The target was the probable transcription termination protein NusA from an Altiarchaeales archaeon.

Target sequence: MSRIKISADDLQLIKLFEKTTGARVKDCVHGEGAIGFIVAEGDMGLAIGKNGSKIKKVKDAMKSNIIVVEYSDNESNFLKNIFHPVPVKKLDLTMQDGKKSAKIQVAKKDRGKAIGEGGVKIKMARIIAERHHNIAEIILQTV

Starting nanobody, numbered sequentially: DVQLQASGGGSVQAGGSLRLSCVASQNLDRFRFVGWYRQVPGSQRERVALIFKTALFYAGSVEGRFTISRDNAKNSIYLQMNNLKPEDSAVYYCRATRDSEYWGQGTQVTVSS

Here is the predicted structure of the unmutated complex.
């Protein structure tokens, strides 16, 4: 289990997210162009809400692009969760000299969604993967 | 470099009001969080009020009595403090964060019974 430190400022954002959605939040991460919230396993439905109603309220309250990721203790499942709703076709984890690297394959038609506008999604994915599972590199490939 | 200049402190009787001001040397839109903290000698600084985008956060002890606001045209952050209590006596610091945190020099608020 990684030791995650959350700033006092970010705890206020977490409280607002939890109050708005009912989901339990494990972490809040700031990326270029988005705020990432890692929710407890099983709480993704609460975080999103019916027809996205809850996540829309969060986006409005924070005036920010929000990326929600479901937590998993399993590295492979967590990586797939980060790219949700984009299907991951193949995932290869390797380790060399204590450095983890993930190769993630998506359909050619999904490459843009996996990267996100301005690279927002892939940049957030790299931050979250390193922070929670010590994955130093994500290589995105198409099939 | 970022500079924050706090002002508006003073002495007031309990039940009174004060308005604190903090002027930033840069556009407020460049900061992720802006807000006010306070410190009593011998204690840690505590959050009083915080702005993130349009979301406002208050310490429970001041909610309903204090109002934080910002004026982007003046690069200023304000704290309106109403119904002041002796327990509100402290040095008040404005704070702004971007990649790192920046603090004002503080302004003393003293509330007598």
């Amino acid at each position: 289990m990684s030791r995650i430190k959350i700033s006092a400022d970010d705890l206020q954002l977490i409280k607002l997210f939890e109050k708005t959605t009912g989901a339990r939040v494990k972490d809040c991460v700031h990326g270029e162009g988005a705020i990432g919230f890692i929710v407890a396993e099983g709480d993704m439905g609460l975080a999103i809400g019916k027809n996205g109603s809850k996540i829309k309220k969060v986006k409005d309250a924070m005036k920010s692009n929000i990326i929600v990721v479901e937590y998993s203790d399993n590295e492979s499942n967590f990586l797939k969760n980060i790219f949700h709703p984009v299907p991951v076709k193949k995932l290869d984890l390797t380790m060399q000299d204590g450095k983890k690297s993930a190769k993630i394959q998506v359909a050619k038609k999904d490459r843009g969604k996996a990267i996100g506008e301005g690279g927002v999604k892939i940049k957030m994915a790299r931050i979250i993967a390193e922070r929670h599972h010590n994955i130093a590199e994500i290589i995105l490939q198409t099939v | 470099d970022v500079q924050l200049q706090a002002s508006g402190g003073g002495s007031v009787q309990a039940g009174g009001s004060l308005r604190l001001s903090c002027v930033a040397s840069q556009n407020l839109d460049r900061f992720r969080f802006v807000g006010w903290y306070r410190q009593v000698p011998g204690s840690q600084r505590e959050r009083v009020a915080l702005i993130f985008k349009t979301a406002l956060f208050y310490a429970g002890s001041v909610e309903g009595r204090f109002t934080i606001s910002r004026d982007n045209a003046k690069n200023s952050i304000y704290l309106q403090m109403n119904n002041l209590k002796p327990e509100d006596s402290a040095v008040y610091y404005c704070r702004a964060t971007r990649d790192s945190e920046y603090w004002g020099q503080g302004t003393q608020v003293t509330v007598s019974s």

All structures and effects on binding were computed, not measured.

With F33W/K53M/F57H, the binder was expected to bind less tightly than the starting design. Its Phe33, in CDR1, had rested against the target's Asp9 and Leu13. In CDR2, Lys53 had met target Met62 and Lys63, and Phe57 had covered target Gln12, Leu13 and Leu16. The variant could not be placed reliably, so no single substitution could be blamed, and the starting design remained the current lead.

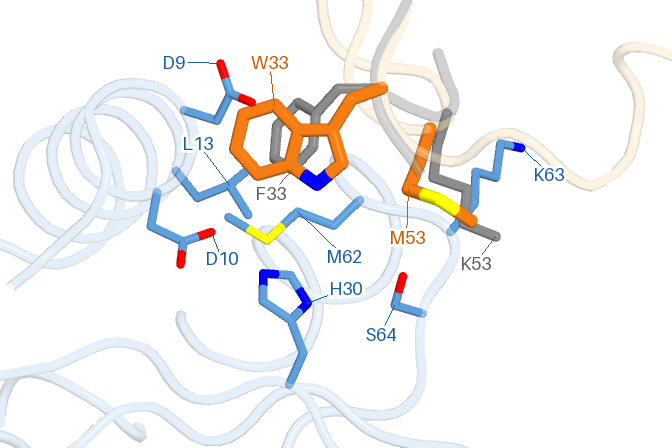
F33W and K53M are overlaid on the earlier pose, old side chains gray and new ones orange, with target residues including Asp9, Leu13, Met62 and Lys63 in blue. The close-ups each come from a single predicted structure, whose polar contacts are dashed; the text follows the consensus of the predictions, so the two can differ.

Applied to the current lead, F52R/T97S was predicted to disfavor binding. The binder's Phe52, in CDR2, had sat among target Leu13, His30, Ile35 and Met62, whereas Thr97 in CDR3 only grazed target Asp9. No dependable pose emerged, though a charge in that largely hydrophobic patch was a plausible cost. Neither substitution was kept.

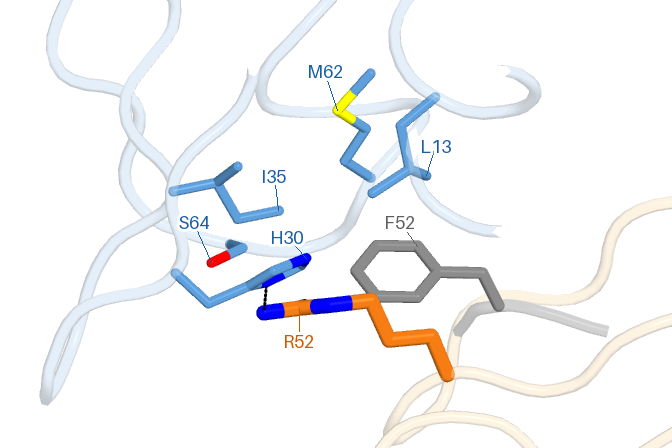
F52R is shown with target Leu13, His30, Ile35 and Met62.

The bottom line on R32W/F33Y/L56A was greatly improved predicted binding. In CDR1, Trp32 lay against target His30 as arginine had, but without its hydrogen bond. Tyr33 kept the contacts with target Asp9 and Leu13, reached His30, and hydrogen-bonded to both Asp10 and His30. Binder position 56 made no lasting contact before or after. The added hydroxyl, finding polar partners beside a hydrophobic surface, offered the likeliest explanation, although it was not tested alone. This variant became the current lead.

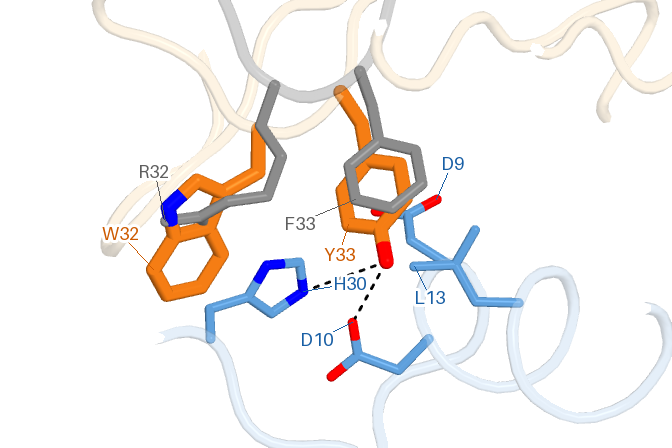
F33Y and R32W are shown with target Asp9, Asp10, Leu13 and His30.

In the T54E/D99N variant, the modelled interaction with the target was essentially preserved. Glu54 in CDR2 leaned on target Lys63, which threonine had only brushed, but formed no salt bridge. Position 99 in CDR3 had no steady partner either way, and the binder's Thr97 gained a hydrogen bond to target Asp9. The extra contacts brought no clear benefit, and the lead was unchanged.

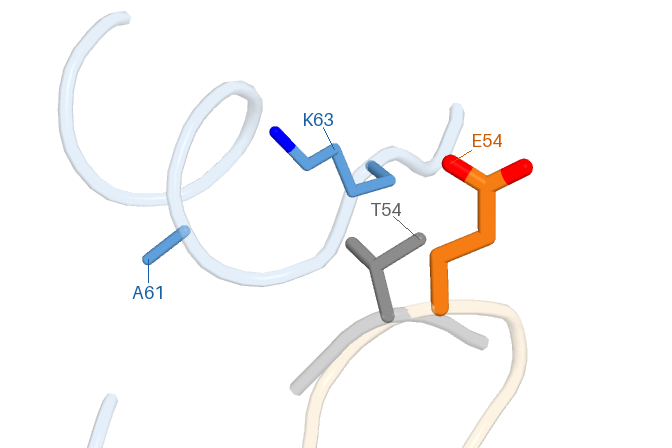
T54E is shown with target Ala61 and Lys63.

With Y33H/F52Q/K53I, the binder was expected to bind far less tightly. The substitutions replaced the tyrosine bonded to target Asp10 and His30, the phenylalanine against target Leu13, His30 and Ile35, and a lysine by then only skimming target Met62 and Ser64. Trading two large rings for smaller polar groups probably hurt, but there was no trustworthy pose to confirm it. The variant was dropped.

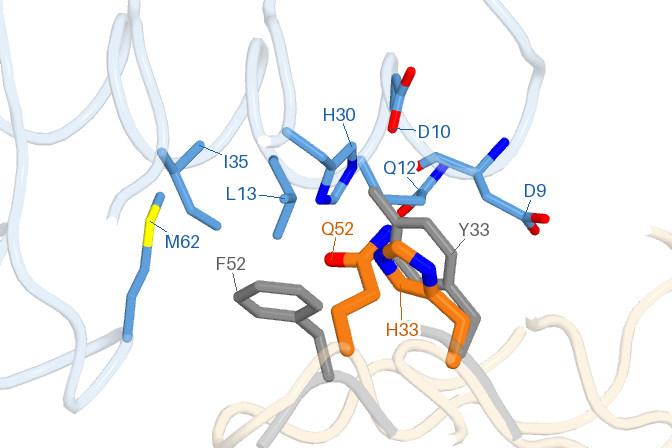
F52Q and Y33H are overlaid on the earlier pose near target Asp10, Leu13, His30 and Ile35.

Applied to the current lead, F52K/T97W strongly disfavored binding in the prediction and was also discarded. Again a positive charge replaced the binder's ring beside target Leu13 and Ile35, while a bulky tryptophan replaced the threonine at the edge of target Asp9. Either could have been disruptive, and the binder's placement was uncertain.

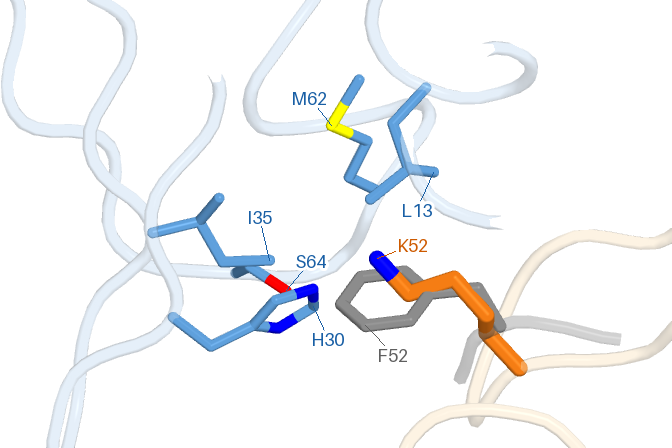
F52K is overlaid on the earlier pose near target Leu13, His30 and Ile35.

For L50H, the bottom line was much poorer predicted binding. Leu50 in CDR2 had fitted against target Asp9 and Gln12, and this substitution alone left no reliable pose. Although those neighbors were polar, the site apparently suited leucine's shape and nonpolar surface better than a flat, polar ring. Leucine stayed.

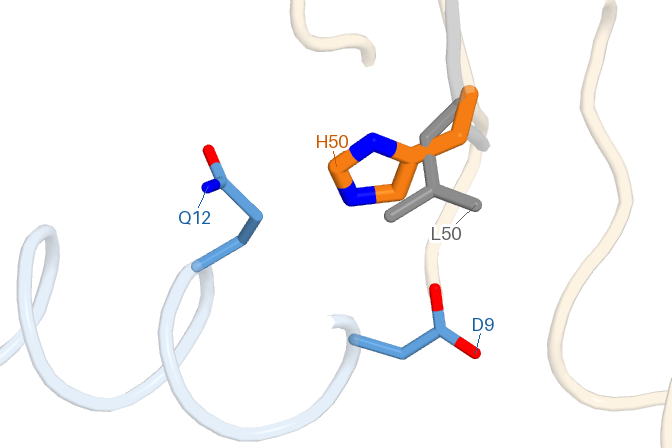
L50H is overlaid on the earlier pose near target Asp9 and Gln12.

In the Y33F/L50M/T97D variant, the computed interaction was greatly weakened. The binder lost the hydroxyl suited to target Asp10 and His30, exchanged its branched Leu50 for a more flexible chain, and gained a negative charge near target Asp9. All were plausible liabilities, but without a settled pose they could not be separated. The lead stood.

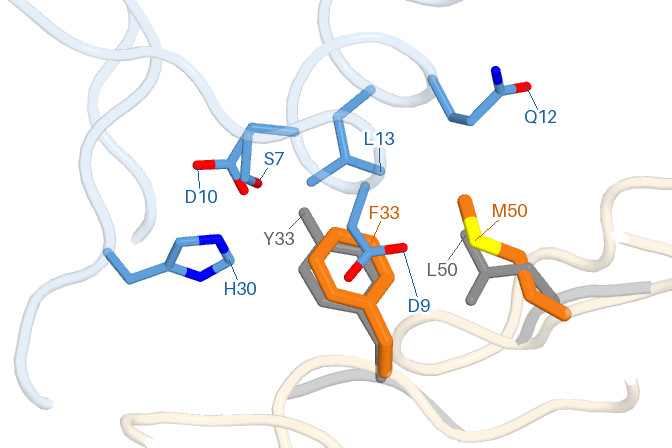
Y33F and L50M are overlaid on the earlier pose near target Asp9, Asp10, Gln12 and His30.

With D29S/A55L, the binder was expected to bind more tightly. Ala55 in CDR2 had hardly reached target Ala61, whereas leucine nestled against Leu16, Ala61 and Met62, all on target helices. The binder's Lys53 also gained a hydrogen bond to the backbone of target Lys63. Since position 29 in CDR1 made no steady contact in either form, covering that hydrophobic patch seemed the likelier cause. Both substitutions were carried forward.

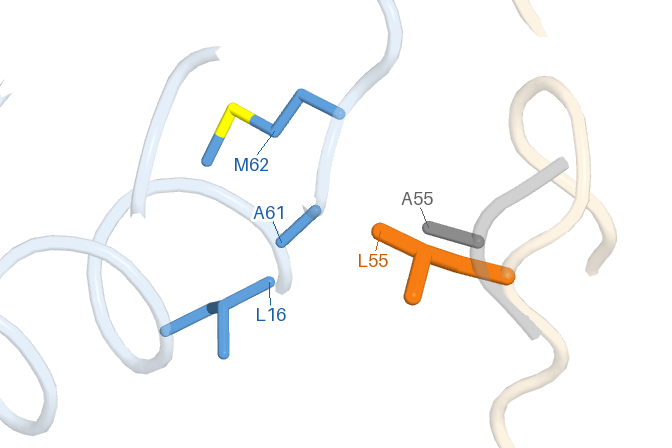
A55L is shown with target Leu16, Ala61 and Met62.

Applied to this new lead, L50T/F52L/F57G was predicted to disfavor binding heavily. Three CDR2 side chains shrank at once: Leu50 beside target Asp9, Phe52 beside target Leu13, His30 and Ile35, and Phe57 beside target Gln12 and Leu13. No convincing pose remained, perhaps because so much nonpolar surface had gone, and the variant was set aside.

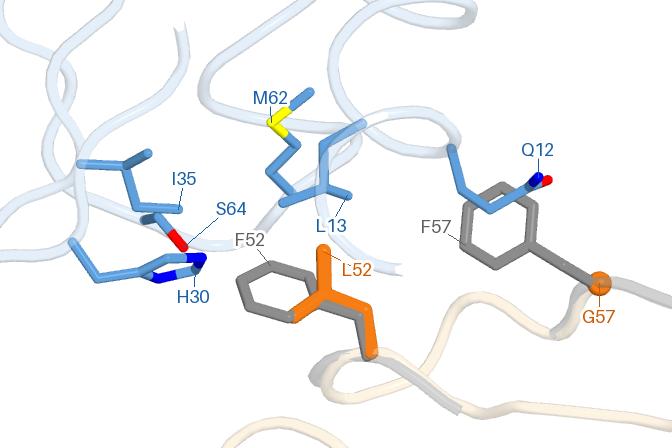
F52L and F57G are overlaid on the earlier pose near target Gln12, Leu13, His30 and Ile35.

The bottom line on V34L was improved predicted binding. Neither valine nor leucine at this CDR1 position made steady contact with the target. Elsewhere, however, the binder's framework Arg47 gained a salt bridge to target Asp9 and a hydrogen bond to the backbone of target Ala8, while its Lys53 settled against target Lys63. The larger side chain may have acted indirectly, adjusting how the binding face sat. This variant became the current lead.

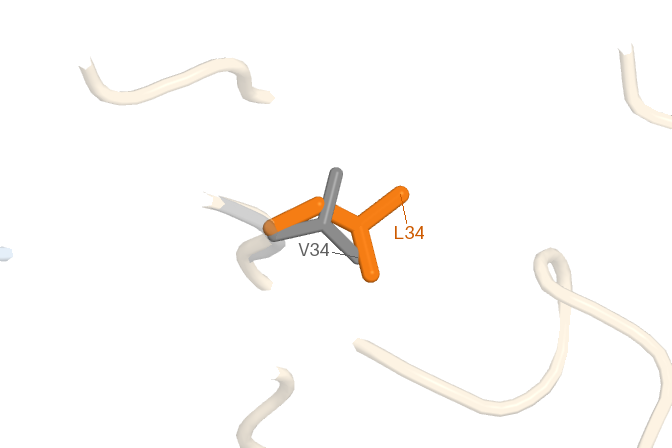
V34L is shown, with no target residue close enough to be drawn.

In the T54E/D99N/S100T variant, the predicted interaction stayed about the same. The binder's Glu54 again met target Lys63, and its Tyr33 added a contact with target Asp10, while CDR3 positions 99 and 100 remained without steady partners. Once more, added contact did not amount to a gain, and the substitutions were not adopted.

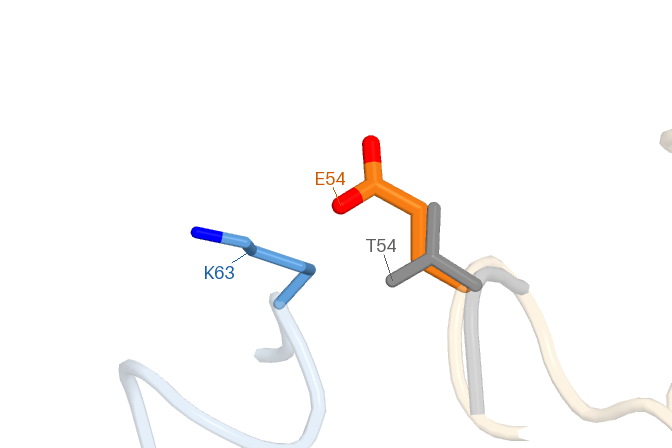
T54E is shown with target Lys63.

With L55M, the binder was expected to bind less tightly. Methionine still reached target Leu16 and Met62 but lost Ala61. The binder's Lys53 also stopped resting against target Lys63, and its Phe57 lost target Leu13. Hydrophobicity alone seemed insufficient here, with the branched leucine probably fitting better, so Leu55 was retained.

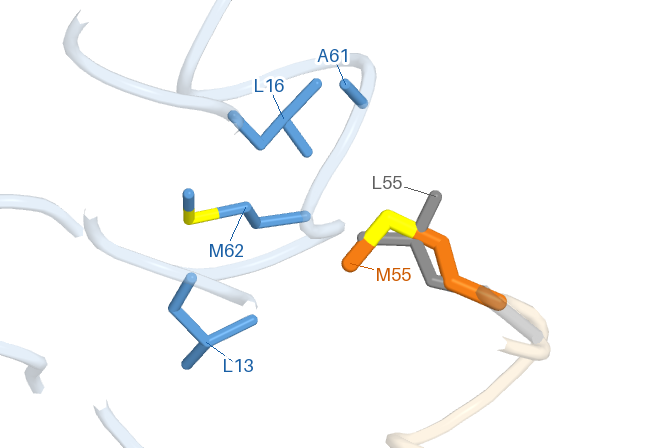
L55M is shown with target Leu13, Leu16, Ala61 and Met62.

Applied to the current lead, L50G/T54I sharply disfavored modelled binding and was not kept. Glycine removed the side chain lying against target Asp9 and Gln12, and isoleucine replaced a threonine in glancing contact with target Lys63. The pose was unresolved, but the earlier sensitivity of binder position 50 made glycine the stronger suspect.

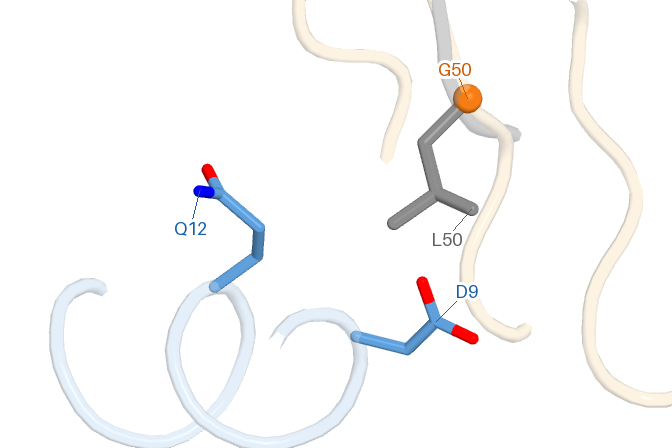
L50G is overlaid on the earlier pose near target Asp9 and Gln12.

For F52L alone, the bottom line was poorer predicted binding. Leucine held on to target Leu13 but lost His30 and Ile35. Hydrogen bonds from binder Arg47 to the target's Ala8 backbone and from binder Lys53 to target Ser64 also disappeared. The broad aromatic ring was apparently needed to span this patch, and Phe52 stayed.

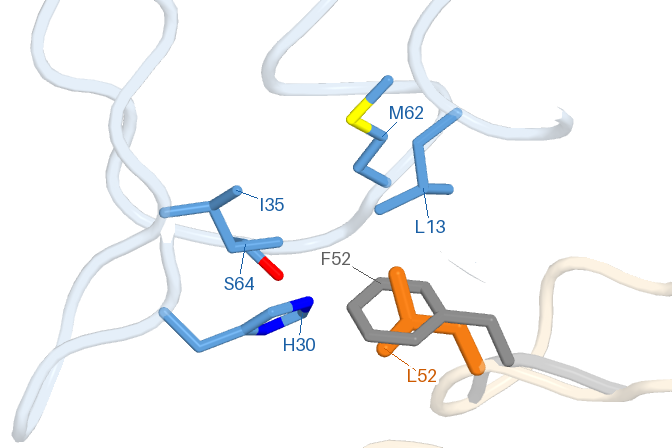
F52L is shown with target Leu13, His30, Ile35 and Ser64.

The best design overall therefore carried D29S/R32W/F33Y/V34L/A55L/L56A. It was predicted to bind far better than the starting nanobody, with a confidently modelled interface.

Final sequence: DVQLQASGGGSVQAGGSLRLSCVASQNLSRFWYLGWYRQVPGSQRERVALIFKTLAFYAGSVEGRFTISRDNAKNSIYLQMNNLKPEDSAVYYCRATRDSEYWGQGTQVTVSS

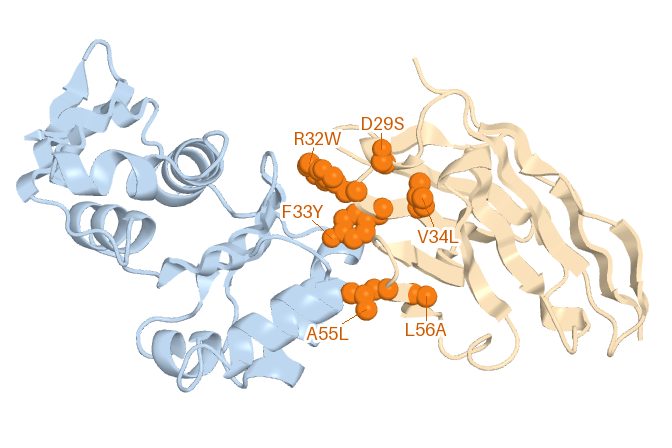
The whole final complex is shown with the target pale blue, the binder pale orange and side chains that differ from the start as orange spheres.

So what did this target want from a binder? The predictions favored aromatic side chains around target Leu13 and His30, supplied by the binder's Trp32, Tyr33, Phe52 and Phe57, with the tyrosine also hydrogen-bonding to target Asp10 and His30. They favored leucine at binder position 50 against target Asp9 and Gln12, at 55 against target Leu16, Ala61 and Met62, and at 34 as apparent indirect support. Around these, the binder's Arg47 and Arg95 formed salt bridges with target Asp9, and its Lys53 hydrogen-bonded to the target's Lys63 and Ser64 loop.

The predictions disfavored histidine at binder position 50, leucine at 52 and methionine at 55, each tested alone. Every combination that replaced Leu50, Phe52 or Tyr33 also fared worse, including those that put a charged or polar group at 52.